Designing a minibinder against a DUF4258 domain-containing protein

The target is a DUF4258 domain-containing protein from Rhodothermales.

Target sequence: MTAARPTLTVDRVHYPKASGRYRMSKHAEQQMYARSLSGTEVRRGLRFGRVVFARGAAHFVLGRNEVDRYEAVRPGDNGLQLVVSALSDGTIVTLYRNREDLPRA

Starting binder sequence: HGKPREETIRFPAIAEDDNGELAPVDVMVAIEYDKKDNAIGIYVMVSVGDEVHILIADSPKFTEKDIEAVIEEAISDAVNN

Computed backbone of the complex, before any changes:
Amino acid sequence: MTAARPTLTVDRVHYPKASGRYRMSKHAEQQMYARSLSGTEVRRGLRFGRVVFARGAAHFVLGRNEVDRYEAVRPGDNGLQLVVSALSDGTIVTLYRNREDLPRA
Amino acid sequence: HGKPREETIRFPAIAEDDNGELAPVDVMVAIEYDKKDNAIGIYVMVSVGDEVHILIADSPKFTEKDIEAVIEEAISDAVNN
Repeated sequence: MTAARPTLTVDRVHYPKASGRYRMSKHAEQQMYARSLSGTEVRRGLRFGRVVFARGAAHFVLGRNEVDRYEAVRPGDNGLQLVVSALSDGTIVTLYRNREDLPRA
Repeated sequence: HGKPREETIRFPAIAEDDNGELAPVDVMVAIEYDKKDNAIGIYVMVSVGDEVHILIADSPKFTEKDIEAVIEEAISDAVNN
């Protein structure tokens, strides 16, 4: 590992959510693998997902609008949902792929 | 050529925390490339004990040294909370 490193800075104009530190429950980690979700898909969900509050939790949602708006969001990302216990602690508690009943704002 | 691509690397490591204690960790790194093969997105997941920590970062173009720095930061964050 390189001993000296700069702090990476995210261009928020081109990447609407900043680089950040998150946690993942063991349940969500297991769901990630069971549903064949890659780290890059999770990253795109966190970076480009719109935030919808529903059922007492925050949801990062990639839908058709995000696919159309951001070149970095792939067509296959449509339907990705990351459920976060609270935005302040950033813990992903579960995640879904290709779900039709996405929560609305 | 021109197709989006990604790379996932998994490896175990032994990390030293701020108290000098050694902890085994499992690391998963996912790197996203743009159509010109620039590394533009990185996801590092570090499992230590019962906890899973994630660091994500974005760049117009990560160098190899940048990627190593993100991985090192993610491991350090995970073992020191």

All structures and binding outcomes here are computed predictions, and none has been tested by experiment.

The first variant, I9->E, is predicted to bind better than the starting design. Neither side chain at this position in the binder's first strand makes steady contact with the target, and binder E32 and I56 lose some packing, so the contacts do not explain the gain. This variant becomes the template, the best design so far.

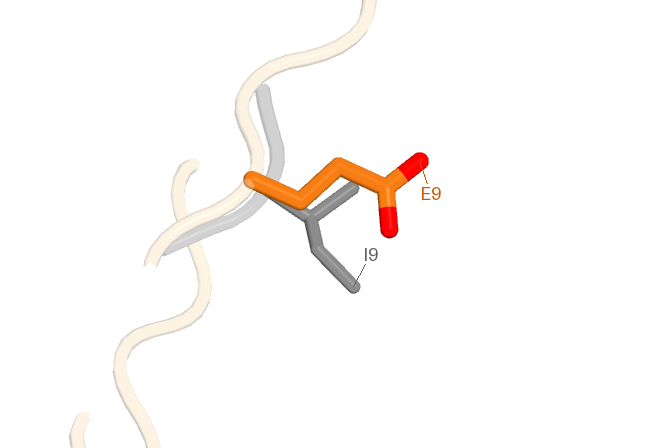
I9->E, with no target residue close enough to draw; in close-ups the old side chain is gray, the new one orange and target residues blue. These views use one predicted model apiece and draw its polar contacts as dashes; the text counts only contacts that most of the models share.

A30->S is predicted to bind much worse than the template. The alanine, in the binder's second strand, rests against target G39, and the serine variant finds no reliable binding position. A hydroxyl may be poorly accommodated where a methyl group lies against the target's backbone.

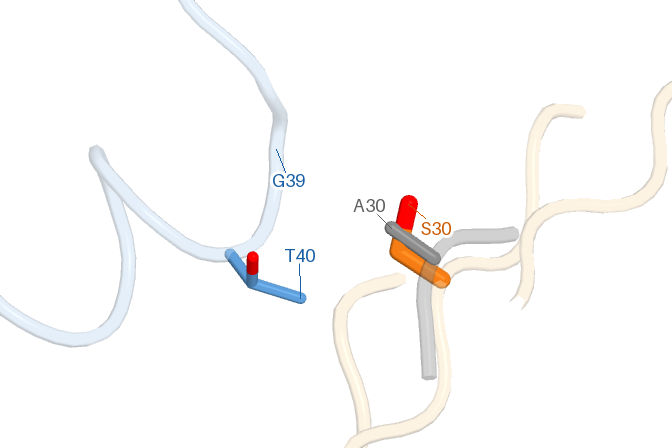
A30->S beside target G39 and T40.

R10->F + D58->Y is strongly disfavored by the calculation, with no dependable model of the complex. Binder R10 only grazes target Y33, but D58, on the fourth strand, forms salt bridges with target R43 and R47. Tyrosine cannot supply that charge, although the two replacements cannot be judged separately.

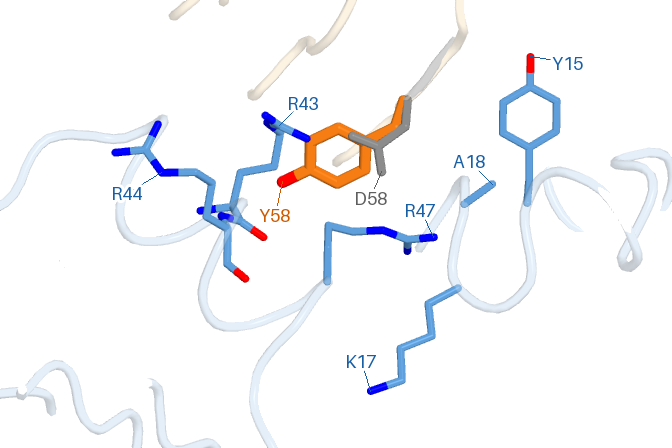
D58->Y overlaid on the template's pose, near target Y15, R43 and R47.

With D58->E, predicted binding is far weaker. Glutamate keeps the charge that pairs with target R43 and R47 and adds just one methylene, yet this variant does not dock convincingly. The contacts offer no explanation.

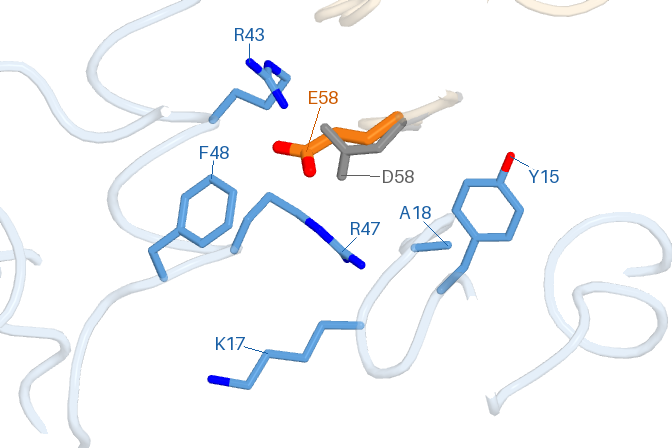
D58->E overlaid on the template's pose, near target Y15, R43 and R47.

Y43->K is predicted to be highly deleterious. From the binder's third strand, the tyrosine ring lies against target G39, V42 and R43. Lysine gives up that broad surface and brings a positive charge toward an arginine, either of which could explain why no clear binding mode remains.

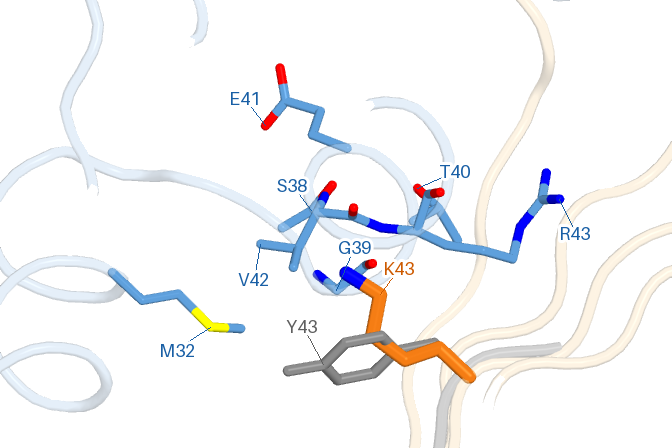
Y43->K overlaid on the template's pose, near target G39, V42 and R43.

I54->M is predicted to bind much more weakly. Binder I54 makes a backbone hydrogen bond with target Y22 and packs against Y22 and M24, pairing the fourth strand with a target strand. The variant's placement is uncertain, perhaps because flexible methionine supports this pairing less well than a beta-branched side chain.

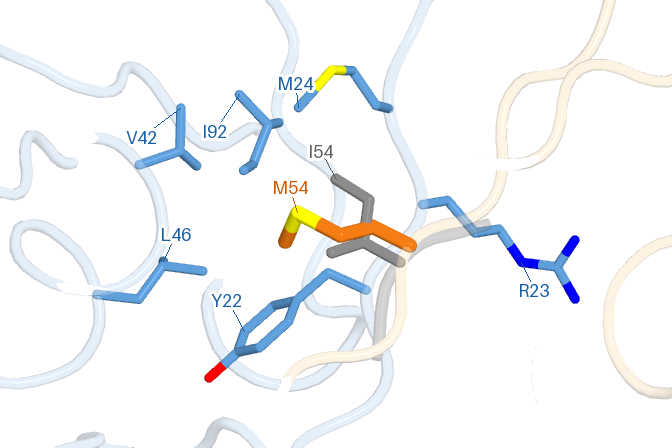
I54->M among target Y22, M24, V42 and L46.

The calculation strongly disfavors R10->I and yields no trustworthy complex. In the template, this first-strand arginine scarcely reaches target Y33, so lost contacts hardly account for the result. An exposed position may simply suit a polar side chain better.

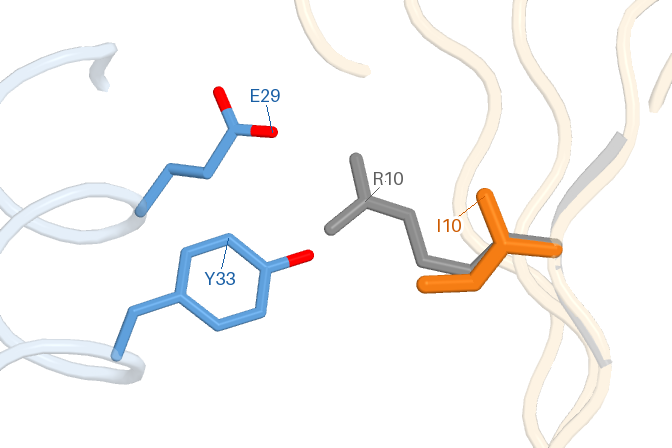
R10->I overlaid on the template's pose, near target E29 and Y33.

D58->E + N81->H is predicted to bind far worse, without a well-defined pose. Binder D58 pairs with target R43 and R47, while the terminal N81 just brushes target R23. Since D58->E alone fares similarly on this template, the result says little about histidine.

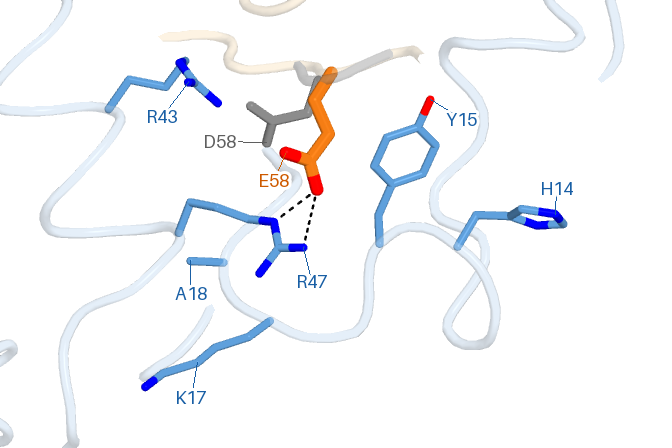
D58->E near target H14, Y15, R43 and R47.

Predicted binding is much weaker with G41->D. This glycine in the binder's third strand makes only glancing contact with target R43. An acid might seem a good partner for the arginine, but no credible complex forms, possibly because there is little room for a side chain.

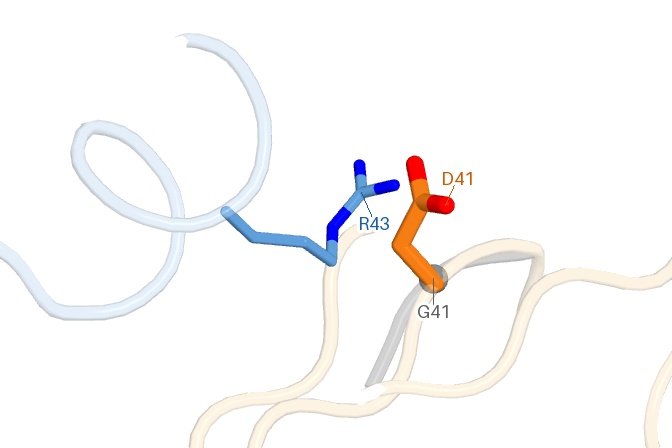
G41->D overlaid on the template's pose, beside target R43.

P4->Q is predicted to be severely deleterious. The proline lies in the binder's N-terminal loop and has no lasting contact with the target, so the interface does not explain why the variant cannot be placed reliably. Proline's rigidity might help organize the loop.

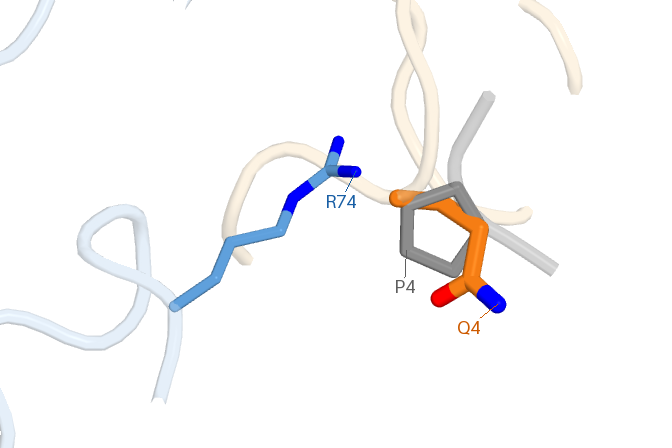
P4->Q overlaid on the template's pose, near target R74.

G41->P + L55->M is predicted to bind far more weakly, and its docking is unresolved. Binder G41 sits at the edge of target R43, and L55 packs against target R21. Proline could disrupt the third strand by removing a backbone hydrogen-bond donor, but neither replacement is isolated here.

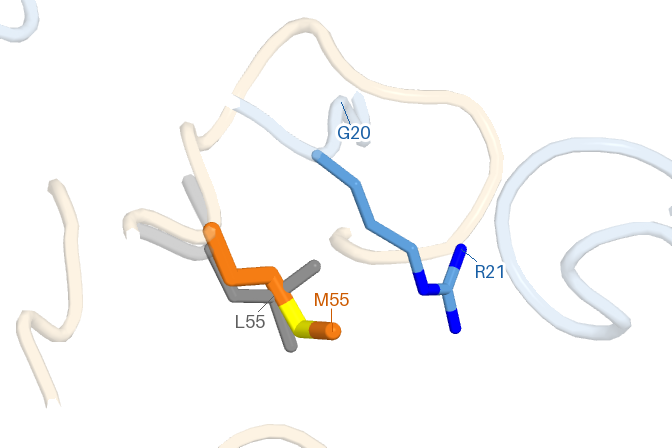
L55->M overlaid on the template's pose, near target G20 and R21.

H53->F is predicted to bind more tightly. Both rings pack against target R23 from the fourth strand, and phenylalanine plausibly gives the arginine a better surface to lie on. Elsewhere, binder R5 gains contact with target R74, and binder E32 regains its packing against target T40 and R44. The replacement joins I9->E in the template.

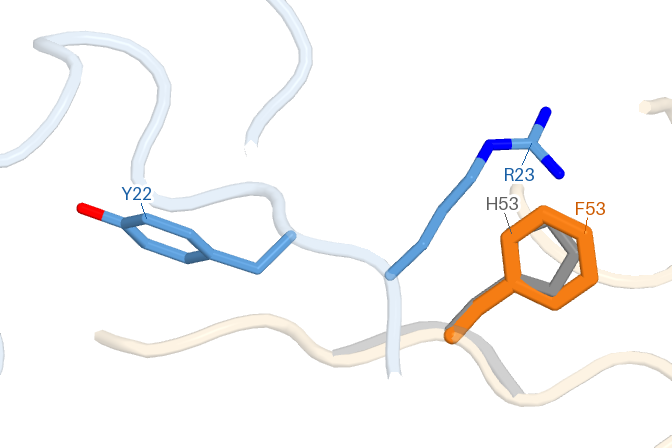
H53->F beside target Y22 and R23.

Y43->F + A57->R is favored by the calculation. Binder F43 keeps the tyrosine's contacts with target G39 and V42 and adds M32, suggesting that the ring matters more than the hydroxyl. Binder A57 hardly meets target R43, whereas R57 hydrogen-bonds to the backbone of target S19, despite lying near the like charge of target R21. Binder M45 also gains packing against target E29. The credit cannot be divided, and both replacements enter the template.

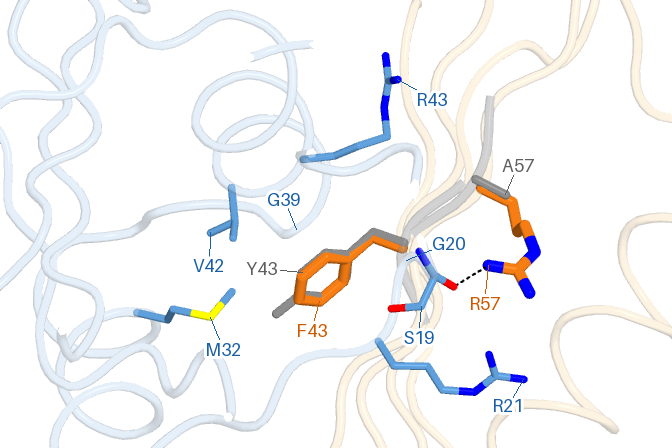
Y43->F + A57->R, with target S19, R21, M32, G39, V42 and R43.

I56->P is predicted to bind worse. Binder I56 makes a backbone hydrogen bond with target G20 and packs against G20, Y22, R43 and L46. Proline, which has no amide hydrogen, loses that bond and keeps only the packing against Y22 and R43. The binder shifts, its F43 leaves target M32, and its R57 loses the bond to target S19. Weakened strand pairing is a likely cause.

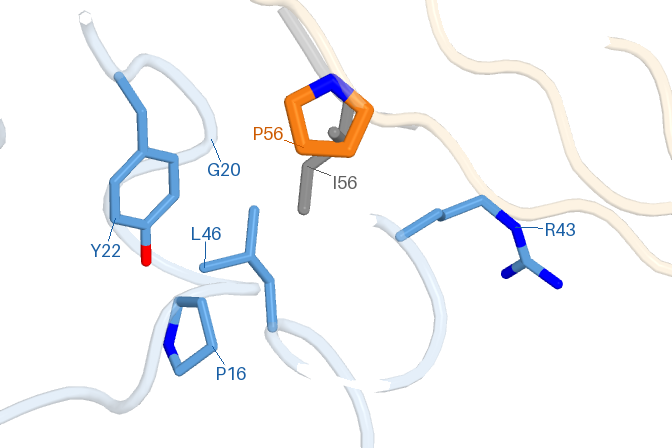
I56->P among target G20, Y22, R43 and L46.

D58->E, made on the current template, is predicted to bind far better. Glutamate keeps both salt bridges to target R43 and R47 and adds packing against R43. Binder R10 now packs against target Y33, binder M45 reaches target M32, and binder S47 hydrogen-bonds to target K26, although binder I56 loses its packing against target G20 and L46. The same replacement was strongly disfavored before H53->F, Y43->F and A57->R, so its value appears to depend on the surrounding sequence. It is carried into the template.

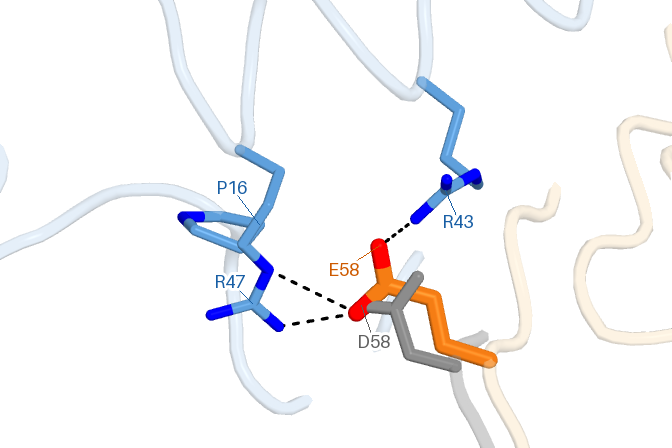
D58->E with target P16, R43 and R47.

R10->W + G41->D is predicted to bind much worse, with no settled binding position. Binder R10 by now both hydrogen-bonds to and packs against target Y33, while G41 still only skims target R43. Each position has been disfavored in an earlier single replacement, so either could be responsible.

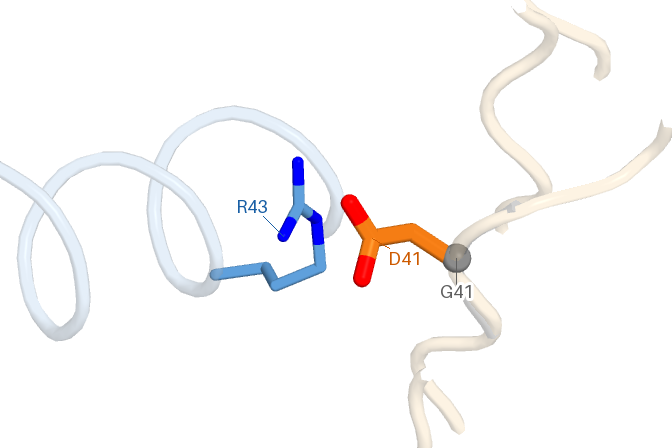
G41->D overlaid on the template's pose, next to target R43.

For I56->M, predicted binding is far weaker. Methionine preserves the backbone bond with target G20 but packs against target L46 and R47 instead of Y22 and R43, and the binder moves. Binder E6 gains salt bridges with target R43 and R44 but loses its hydrogen bond to T40. Binder R5 loses its bond to target R74, and binder R10 its packing against target Y33. Isoleucine's shape seems to help hold the binder in place, and the new salt bridges do not compensate.

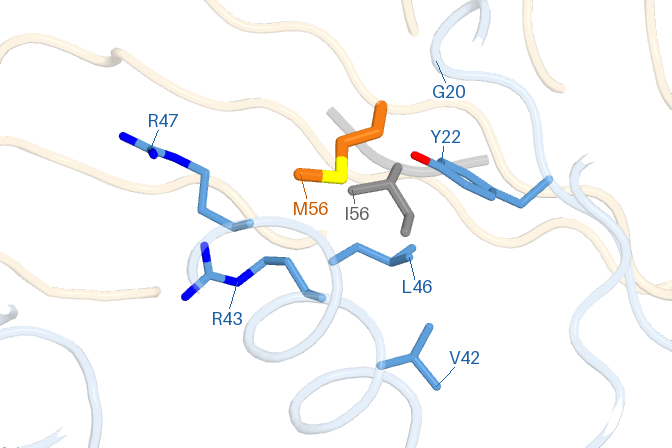
I56->M among target G20, Y22, R43, L46 and R47.

V52->L is strongly disfavored by the calculation. On the fourth strand, valine forms a backbone hydrogen bond with target M24 and nestles against M24, K26 and E29. The leucine variant has no convincing pose, possibly because the larger side chain crowds this spot or favors the strand less.

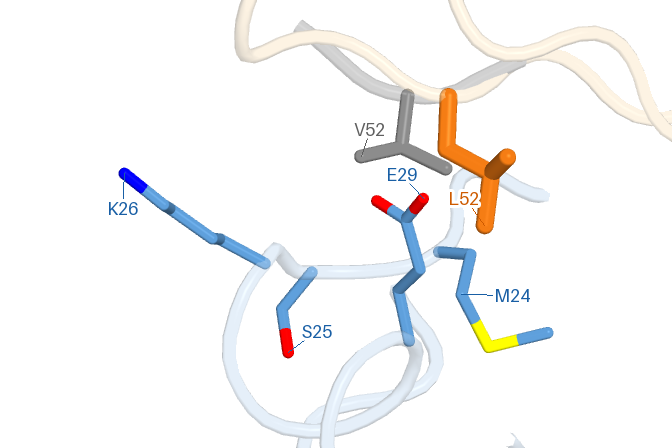
V52->L beside target M24, K26 and E29.

The best design overall carries I9->E + Y43->F + H53->F + A57->R + D58->E. It is predicted to bind far better than the starting design, with a confidently modelled interface.

Final binder sequence: HGKPREETERFPAIAEDDNGELAPVDVMVAIEYDKKDNAIGIFVMVSVGDEVFILIRESPKFTEKDIEAVIEEAISDAVNN

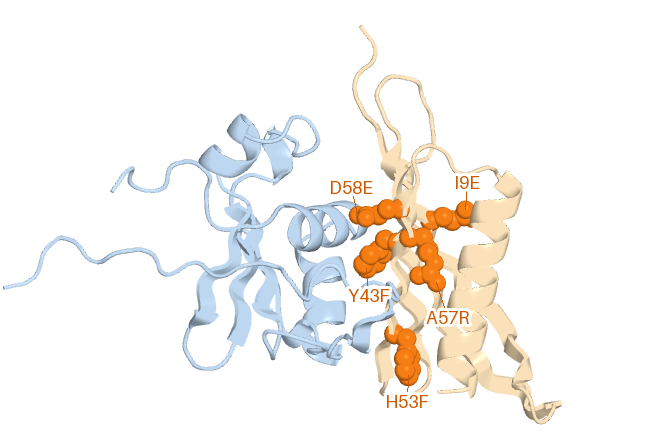
The final complex, with the target pale blue, the binder pale orange and side chains that differ from the start as orange spheres.

Against this target, the predictions favor a binder strand whose V52, I54 and I56 pair through the backbone with target M24, Y22 and G20. These positions prefer their beta-branched side chains: leucine at 52, methionine at 54, and methionine or proline at 56 are all disfavored. Between them, phenylalanine at binder 53 suits target R23.

Over the target's helices, the calculation favors an aromatic ring at binder 43, against target M32, G39 and V42, and alanine over serine at binder 30, against target G39. Acidic side chains meet the target's many arginines: binder E58 pairs with R43 and R47, E32 with R43, R44 and R74, E51 with R23, and E73 and D77 with R21. Of these acidic positions only 58 is varied, and glutamate outperforms aspartate there only in the later template.

The predictions also argue against lysine at binder 43, hydrophobic replacements for binder R10, and giving up binder P4 or G41, even though those last two make little or no contact with the target. A replacement disfavored on one template can still be worth retesting once nearby residues have changed.